Mutating a minibinder against a lipoprotein

The target is a lipoprotein, or possibly one domain of it: MFKTSRGRSLALKAFLATALIGISGCASDIMKNYIGQPVESVVLDYGPPTTVVELGPGERAYQWRKISTNVVSGSSSGEVRHTKHGTEYEETETPGYVERQECFYTFYARSSGGRWFITNFRKPKLECE

The starting binder is a 63-residue miniprotein: QIPPFDFDEVSSKEELYEQIKKYAEYAARYGNEKALKMLFQDLSEEQKRYGYEQYEKYKRELQ

Here is the predicted structure of the unmutated complex.
């Protein structure tokens, strides 16, 4: 009888990559909850849209513009460290700065019965999540 | 029928450019530059240039 050790394990971690692409920011999760709702639901929660654009017959985009201010912290660390070269004191300062980011939050809507219902949204840029 | 407006689900550069082309075709049919501007808002300058070229191309073809 031939004995062939053939348990080639083809199992592979293919789904690890899937998990990585599933990482979503908080804004996308919030926007997703409005799918199927009338546009008024967004207006009640966030105020009137900044821009409304007719995309075609019975199709609109409703967009909110928000200016986000990102404070990128400076780091200043005067630490004494024990390294393989002995005890060294090193001052490293990185000045902080303020970054302004323009963020757009866009819902797509379709007309039904004289009302506008959200059918989808555009995922905002990562830095706007 | 408006093509999907979700650039984030494309998995390749070719697929992205096909979606840009579809938006350009749609906008050209309705002569709607305002829609183009919004739809292309987050694209790179290279991607926008391609999209506007396609828009102008389709406008000429519809004449």
């Amino acid at each position: 009888m031939f004995k062939t050790s053939r348990g080639r394990s083809l199992a592979l971690k293919a789904f690890l990559a899937t998990a990585l692409i599933g990482i979503s920011g908080c804004a996308s999760d919030i926007m997703k909850n409005y799918i199927g709702q009338p546009v008024e639901s967004v207006v009640l929660d966030y105020g009137p849209p900044t821009t409304v654009v007719e995309l075609g017959p019975g199709e609109r985009a409703y967009q909110w513009r928000k200016i986000s201010t990102n404070v990128v912290s400076g780091s200043s660390s005067g630490e004494v460290r024990h390294t393989k070269h002995g005890t060294e004191y090193e001052e490293t300062e990185t000045p902080g700065y303020v970054e302004r980011q323009e963020c757009f939050y866009t819902f797509y809507a379709r007309s039904s019965g004289g009302r506008w219902f959200i059918t989808n949204f555009r995922k905002p840029k990562l830095e706007c999540e | 029928q408006i093509p999907p407006f979700d650039f984030d689900e494309v998995s390749s550069k070719e697929e992205l450019y096909e979606q840009i082309k579809k938006y350009a075709e749609y906008a050209a049919r309705y002569g709607n530059e305002k829609a183009l501007k919004m739809l292309f808002q987050d694209l790179s300058e290279e991607q926008k240039r391609y999209g506007y070229e396609q828009y102008e191309k389709y406008k000429r073809e519809l004449q």

All structures and outcomes here are computed, so the rankings describe predicted interfaces that no experiment has tested.

The first variant carries Ile2Val and Phe7Ile, both in the binder's N-terminal loop. Ile2 rests against the target's Leu55 and Glu59, and Phe7 against its Arg122. The variant comes out level in the prediction, and the starting design remains the running best. Val2 moves onto the target's Tyr108, while Ile7 only grazes Arg122. Smaller hydrophobic side chains seem tolerable here, at least as a pair.

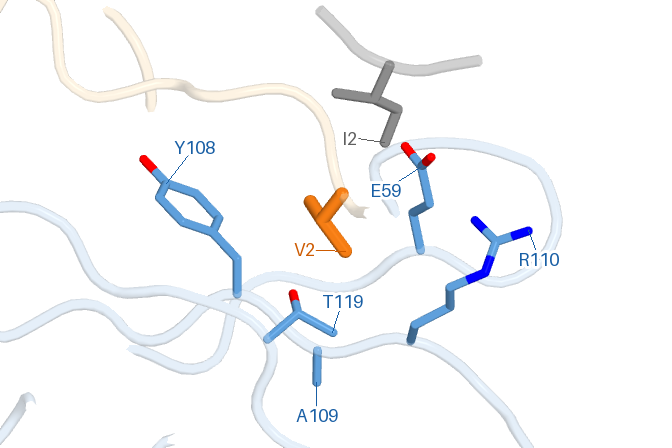
Ile2Val near the target's Glu59 and Tyr108, with the old binder laid onto the new pose; in close-ups the old side chain is gray, the new one orange and target residues blue. Each close-up shows one of several predicted models, with close polar atoms joined by dashes; the discussion ignores those that don't recur across predictions.

Next, Ile2Leu is paired with Met38Arg. Ile2 contacts the target's Leu55 and Glu59, while Met38, in the binder's second helix, lies across the target's strand residues Thr51, Val53, Ala61 and Gln63. This variant comes out far behind. It has no reliable placement on the target, so there are no new contacts to read. A charge on that uncharged patch is a plausible cause, though Leu2 may contribute.

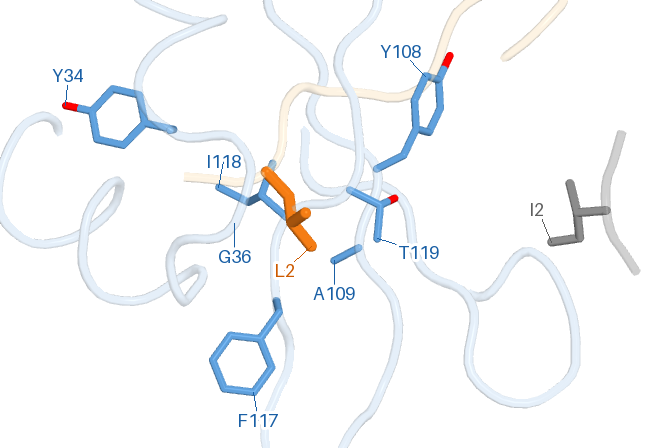
Ile2Leu, laid onto the earlier design's pose, near the target's Tyr108, Ala109 and Phe117.

Ile2Asn, Phe5Arg and Tyr26Phe alter the residues around the target's Leu55. Besides Ile2, Phe5 touches it, and also packs against the target's Tyr108 with a backbone hydrogen bond. Tyr26, in the first helix, packs on the target's Leu55 and Gly56 and hydrogen-bonds to their backbone. The prediction puts the variant behind, with its pose uncertain. Losing hydrophobic loop side chains could explain this, as could losing the tyrosine hydroxyl.

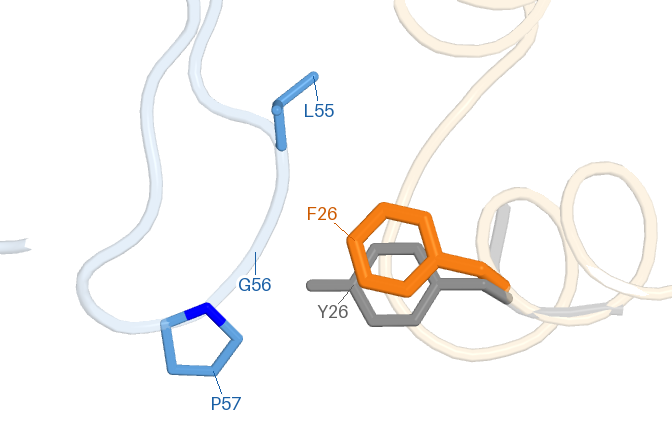
Tyr26Phe, laid onto the earlier design's pose, beside the target's Leu55, Gly56 and Pro57.

Phe5His and Asp42Ala replace the ring lying on the target's Leu55 and Tyr108 and the acid beside its Lys125, in the loop after the binder's second helix. Together they come out behind. Again no dependable pose emerges. Histidine is more polar than phenylalanine, and alanine cannot complement a positive charge, so either may be responsible.

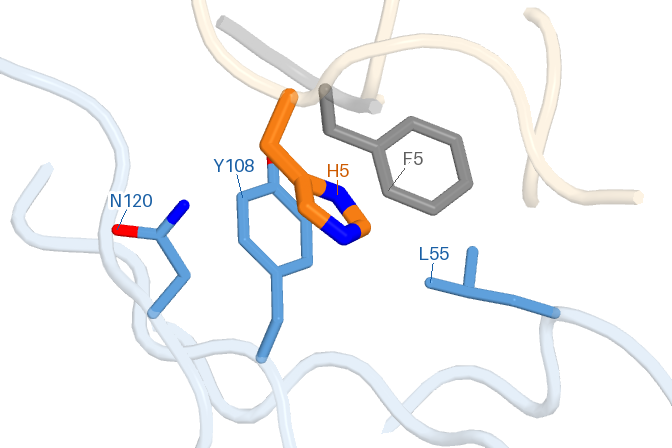
Phe5His with the target's Leu55, Tyr108 and Asn120.

The next variant combines Asp8Asn with Met38Val. Asp8 leans on the target's Lys123, and Met38 spans the patch around its Val53. The variant comes out ahead in the prediction and becomes the running best. Asn8 hydrogen-bonds to the target's Glu129 and to the backbone of its Pro124 and Leu126, while Val38 keeps only the Val53 contact. The binder's Asp6 gains a salt bridge to Lys123, and its Phe5 loses its packing. Unlike aspartate, asparagine can donate side-chain hydrogen bonds, which may suit this target loop, but the compact valine could also be helping.

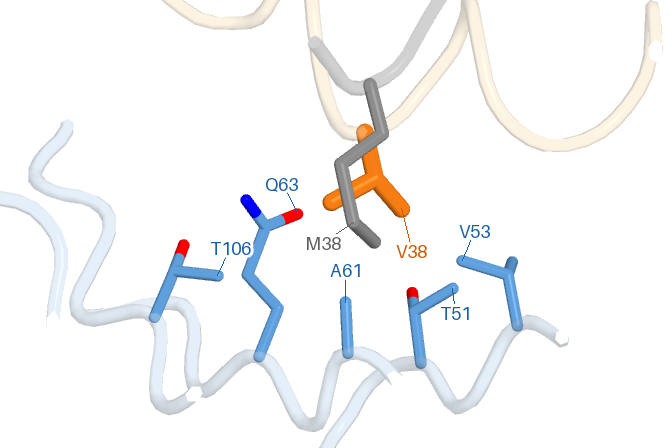
Met38Val with the target's Thr51, Val53, Ala61 and Gln63.

On this new background come Tyr23Phe and Asp42Asn. Tyr23, in the first helix, just brushes the target's Tyr108 and Arg122, and Asp42 sits against its Lys125. The pair lands far behind, without a trustworthy pose. Asparagine keeps roughly the shape of aspartate but drops the charge, which suggests that charge matters here, although the missing Tyr23 hydroxyl cannot be excluded.

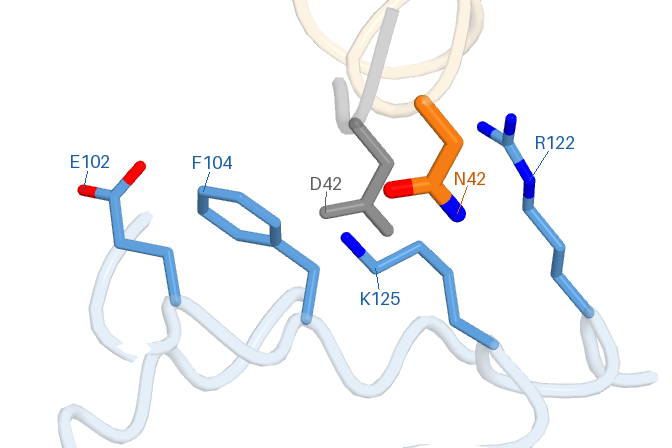
Asp42Asn with the target's Phe104, Arg122 and Lys125.

Pro4Leu, Asp6Asn and Lys34Glu follow. Pro4 has no lasting target contact, Asp6 forms the salt bridge to the target's Lys123, and Lys34, in the second helix, skims its Val53. In the prediction this variant falls behind. Leu4 reaches the target's Asn120, Asn6 trades the salt bridge for a hydrogen bond to the Lys123 backbone, and Glu34 still skims Val53. The binder's Asn8 loses the target's Leu126. Replacing a proline may loosen the loop, but the contacts identify no clear cause.

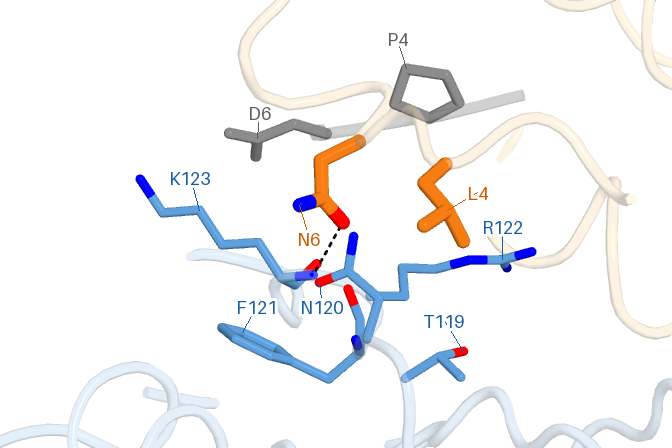
Asp6Asn and Pro4Leu along the target's Asn120, Arg122 and Lys123.

Asp6Asn appears again, now with Phe7Pro. Asp6 pairs with the target's Lys123, and Phe7 lies on its Arg122 and Lys125. This combination comes out ahead and takes over as the running best. The pose shifts: Pro7 packs on Arg122, Asn6 touches the target only lightly, and the binder's Asn8 moves its backbone-directed hydrogen bonding to Lys123. Proline restricts the backbone and may hold the loop in a useful shape. Since Asp6Asn was also in the previous variant, the difference between the two probably lies in its partners.

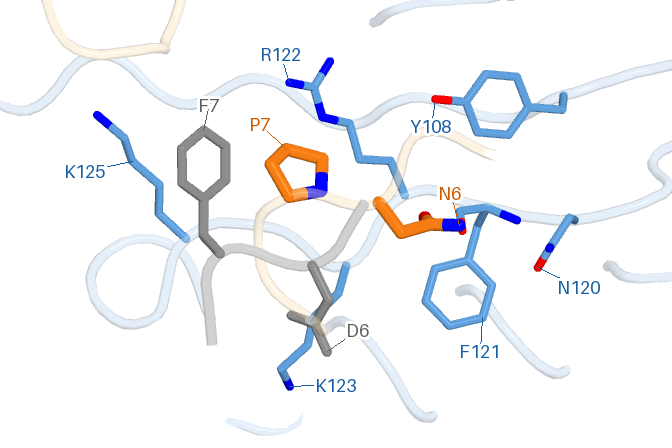
Asp6Asn and Phe7Pro with the target's Tyr108, Arg122, Lys123 and Lys125.

Tyr26Glu and Gln41Met each replace a hydrogen-bonding residue. Tyr26 bonds to the backbone of the target's Leu55, while Gln41, just past the second helix, bonds to its Gln63 and packs on its Phe104. The result is behind the running best. In a shifted pose, Glu26 hardly reaches Leu55, Met41 keeps only Phe104, and the binder's Ile2 loses its packing. Glutamate offers neither a ring nor a hydroxyl, so it is probably a poor substitute beside Leu55.

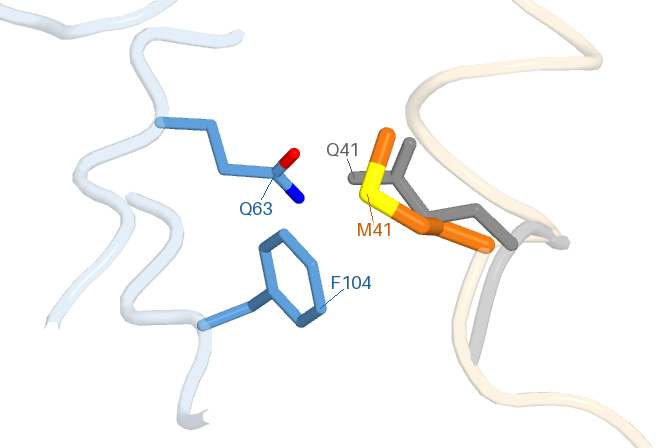
Gln41Met with the target's Gln63 and Phe104.

In the variant with Val38Asp and Leu43Ile, the old valine sits on the target's Thr51 and Val53, and the old leucine has no regular target contact. It comes out far behind in the prediction. Asp38 retains only Val53, Ile43 stays off the interface, and the binder's Asp42 loses contact with the target's Phe104 and its salt bridge to Arg122. Stripping water from a carboxylate against valine is costly, making Asp38 the likelier cause.

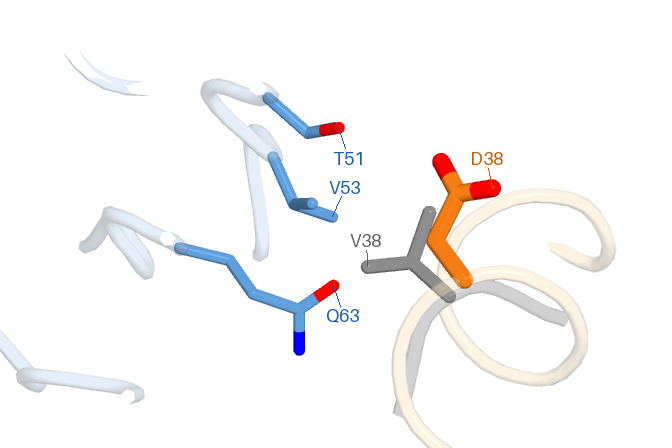
Val38Asp with the target's Thr51, Val53 and Gln63.

Gln1Lys, Ile2Asp and Lys34Trp are tried together. Gln1 is free of the target, Ile2 packs on the target's Leu55 and Glu59, and Lys34 now rests on its Val53. This variant ends up behind. Neither Lys1 nor Asp2 holds a contact, Trp34 stays on Val53, and the binder's Tyr26 loses its hydrogen bond. An aspartate may be repelled by Glu59 and offers little to Leu55.

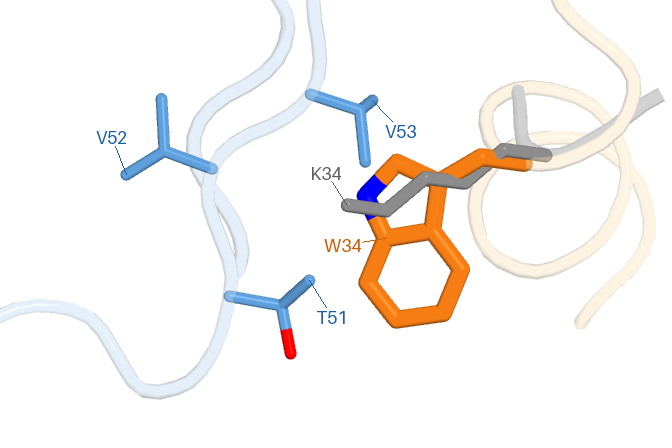
Lys34Trp with the target's Thr51, Val52 and Val53.

Next are Lys34Glu, Leu39Ile and Gln41Ala. Lys34 touches the target's Val53; Leu39, in the second helix, packs on its Leu55 and makes a backbone hydrogen bond to its Arg122; and Gln41 contacts its Gln63 and Phe104. The prediction places this variant far ahead, and it becomes the running best. Ile39 preserves the leucine's contacts, Glu34 only grazes Val53, and Ala41 keeps Phe104. With the glutamine gone, the binder's Val38 packs on Gln63 and bonds to it through its backbone. A small residue at 41 may let the helix end sit closer, though the credit belongs to the set.

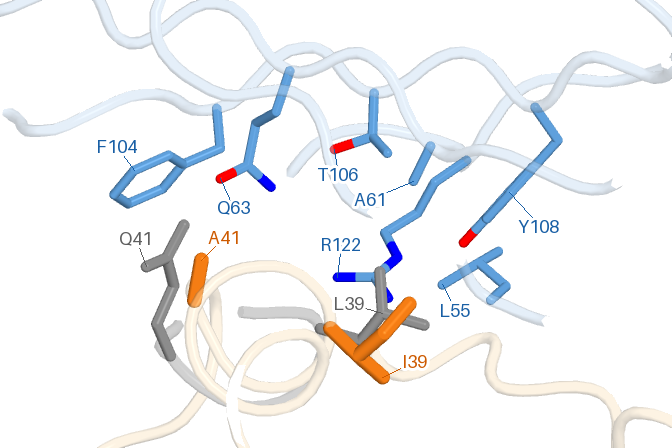
Leu39Ile and Gln41Ala with the target's Leu55, Gln63, Phe104 and Arg122.

The following variant carries Pro7Asp, Tyr26Phe and Ala41His. Pro7 lies on the target's Arg122, Tyr26 bonds to its Leu55 backbone, and Ala41 meets its Phe104. The variant drops far behind. Asp7 does form a salt bridge with Arg122, and His41 still touches Phe104, but Phe26 packs on Leu55 without the hydrogen bond, and the binder's Val38 loses the target's Gln63. The new salt bridge apparently cannot offset the missing hydroxyl, a freer loop or the bulk at 41.

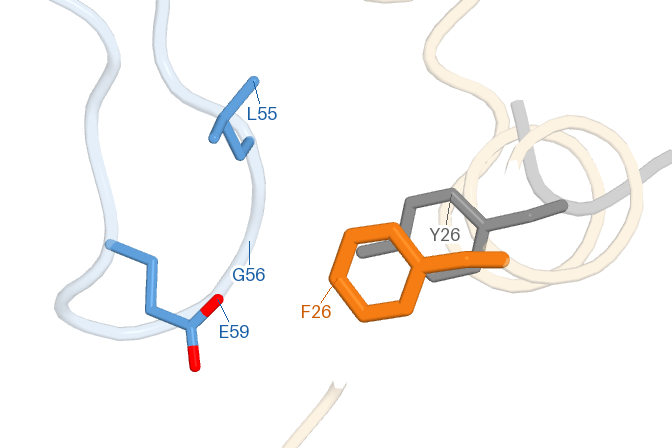
Tyr26Phe with the target's Leu55, Gly56 and Glu59.

Tyr23Phe, Tyr26Val and Ala35Ser again concern the target's Leu55. Tyr23 brushes it, Tyr26 bonds to its backbone, and Ala35, in the second helix, lightly touches the target's stretch from Val53 to Leu55. These mutations come out behind. Phe23 leaves the interface, Val26 scarcely reaches Leu55, and Ser35 packs on Val53. Every replacement of Tyr26 has accompanied a setback, which points toward its hydrogen bond without isolating it.

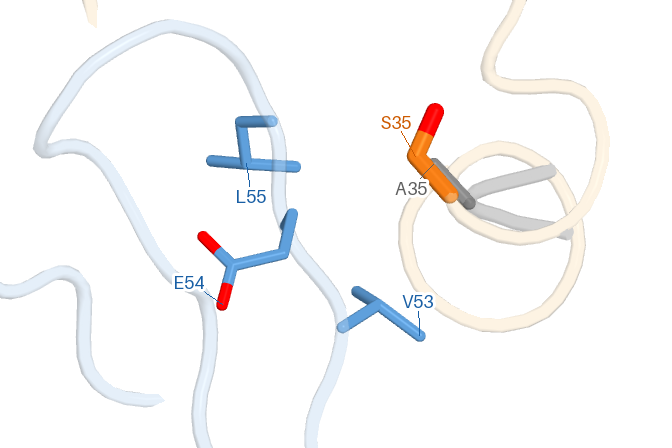
Ala35Ser with the target's Val53, Glu54 and Leu55.

Another variant joins Tyr23Leu, Val38His and Ile39Gln. Tyr23 grazes the target's Leu55, Val38 sits on its Thr51, Val53 and Gln63, and Ile39 packs on its Leu55. The prediction leaves this one far behind. Leu23 makes no steady contact, while His38 and Gln39 keep most of the old ones, including the backbone hydrogen bonds. However, the binder's Tyr26 loses its hydrogen bond and its Asp42 loses the salt bridge. Polar side chains probably fit poorly over Val53 and Leu55 even when they reach them.

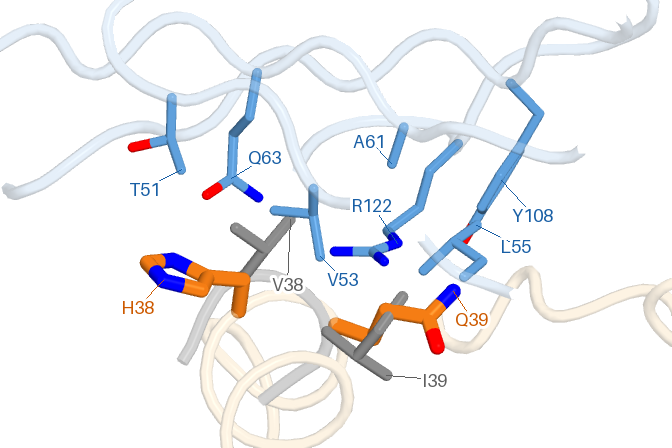
Val38His and Ile39Gln with the target's Val53, Leu55, Gln63 and Arg122.

Glu9Pro and Ala41Lys change loop residues that rest on the target's Lys123 and Phe104, respectively. This pair comes out far behind, and the binder cannot be placed with confidence. Both mutations make it more positive near a basic target loop. Proline could also distort the backbone, and lysine could crowd Phe104.

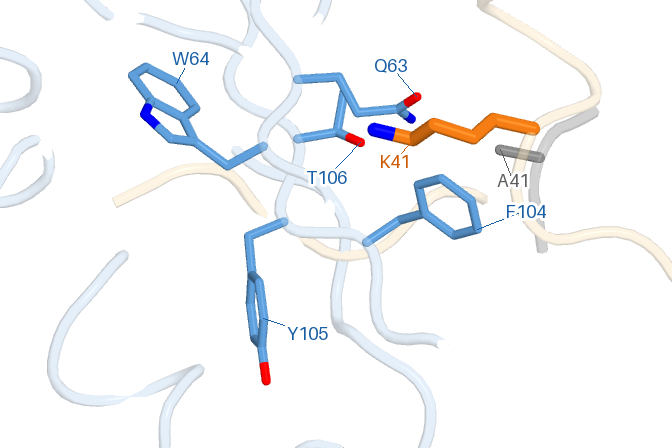
Ala41Lys, laid onto the earlier design's pose, near the target's Gln63, Phe104 and Thr106.

Val38Leu is then combined with Asp42Ser. Val38 covers the target's Thr51, Val53 and Gln63, while Asp42 forms a salt bridge with its Arg122 and touches its Lys125. The variant comes out far behind in the prediction. Leu38 keeps the valine's contacts and adds the target's Ala61, but Ser42 touches only Phe104. The lost charge is the likelier explanation, consistent with the alanine and asparagine variants at 42, although leucine's extra bulk may contribute.

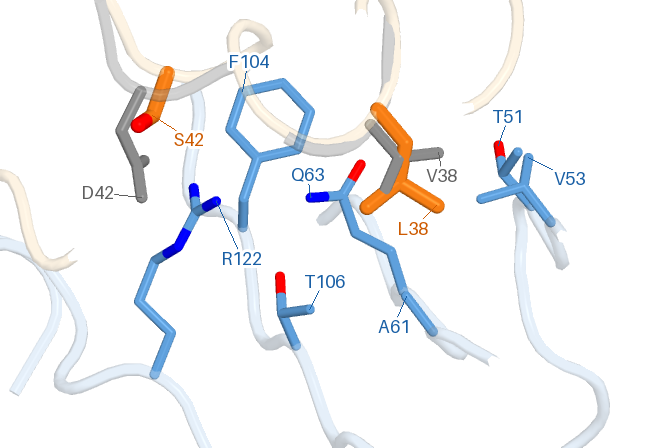
Val38Leu and Asp42Ser with the target's Val53, Ala61, Phe104 and Arg122.

The best design overall carries Asp6Asn, Phe7Pro, Asp8Asn, Lys34Glu, Met38Val, Leu39Ile and Gln41Ala. It comes out far ahead of the start, with a confidently predicted interface: QIPPFNPNEVSSKEELYEQIKKYAEYAARYGNEEALKVIFADLSEEQKRYGYEQYEKYKRELQ

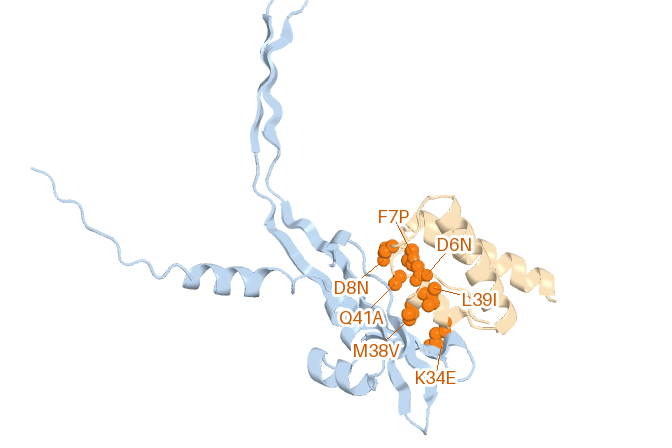
The final complex, with the target pale blue, the binder pale orange and side chains that differ from the start as orange spheres.

On the target's strands, the predictions favor compact nonpolar side chains: the binder's Val38 over Thr51, Val53 and Gln63, Ile39 against Leu55, and Ala41 against Phe104. Position 2 seems to want isoleucine or valine. Along the target's backbone from Glu54 to Pro57, the favored design keeps hydrogen bonds from Tyr26 and Asn32 and packing from Tyr30, though the latter two were never varied.

At the target's basic loop, Arg122 to Lys125, the predictions favor the binder's Asp42 for a salt bridge, Phe5 and Pro7 for packing on Arg122, and Asn8 and Glu9 beside Lys123. They disfavor charged or polar side chains at 2, 38 and 39, bulk at 41, replacing Tyr26, and neutralizing Asp42. Because the mutations always came in groups, each preference is an inference, best supported where several variants agree.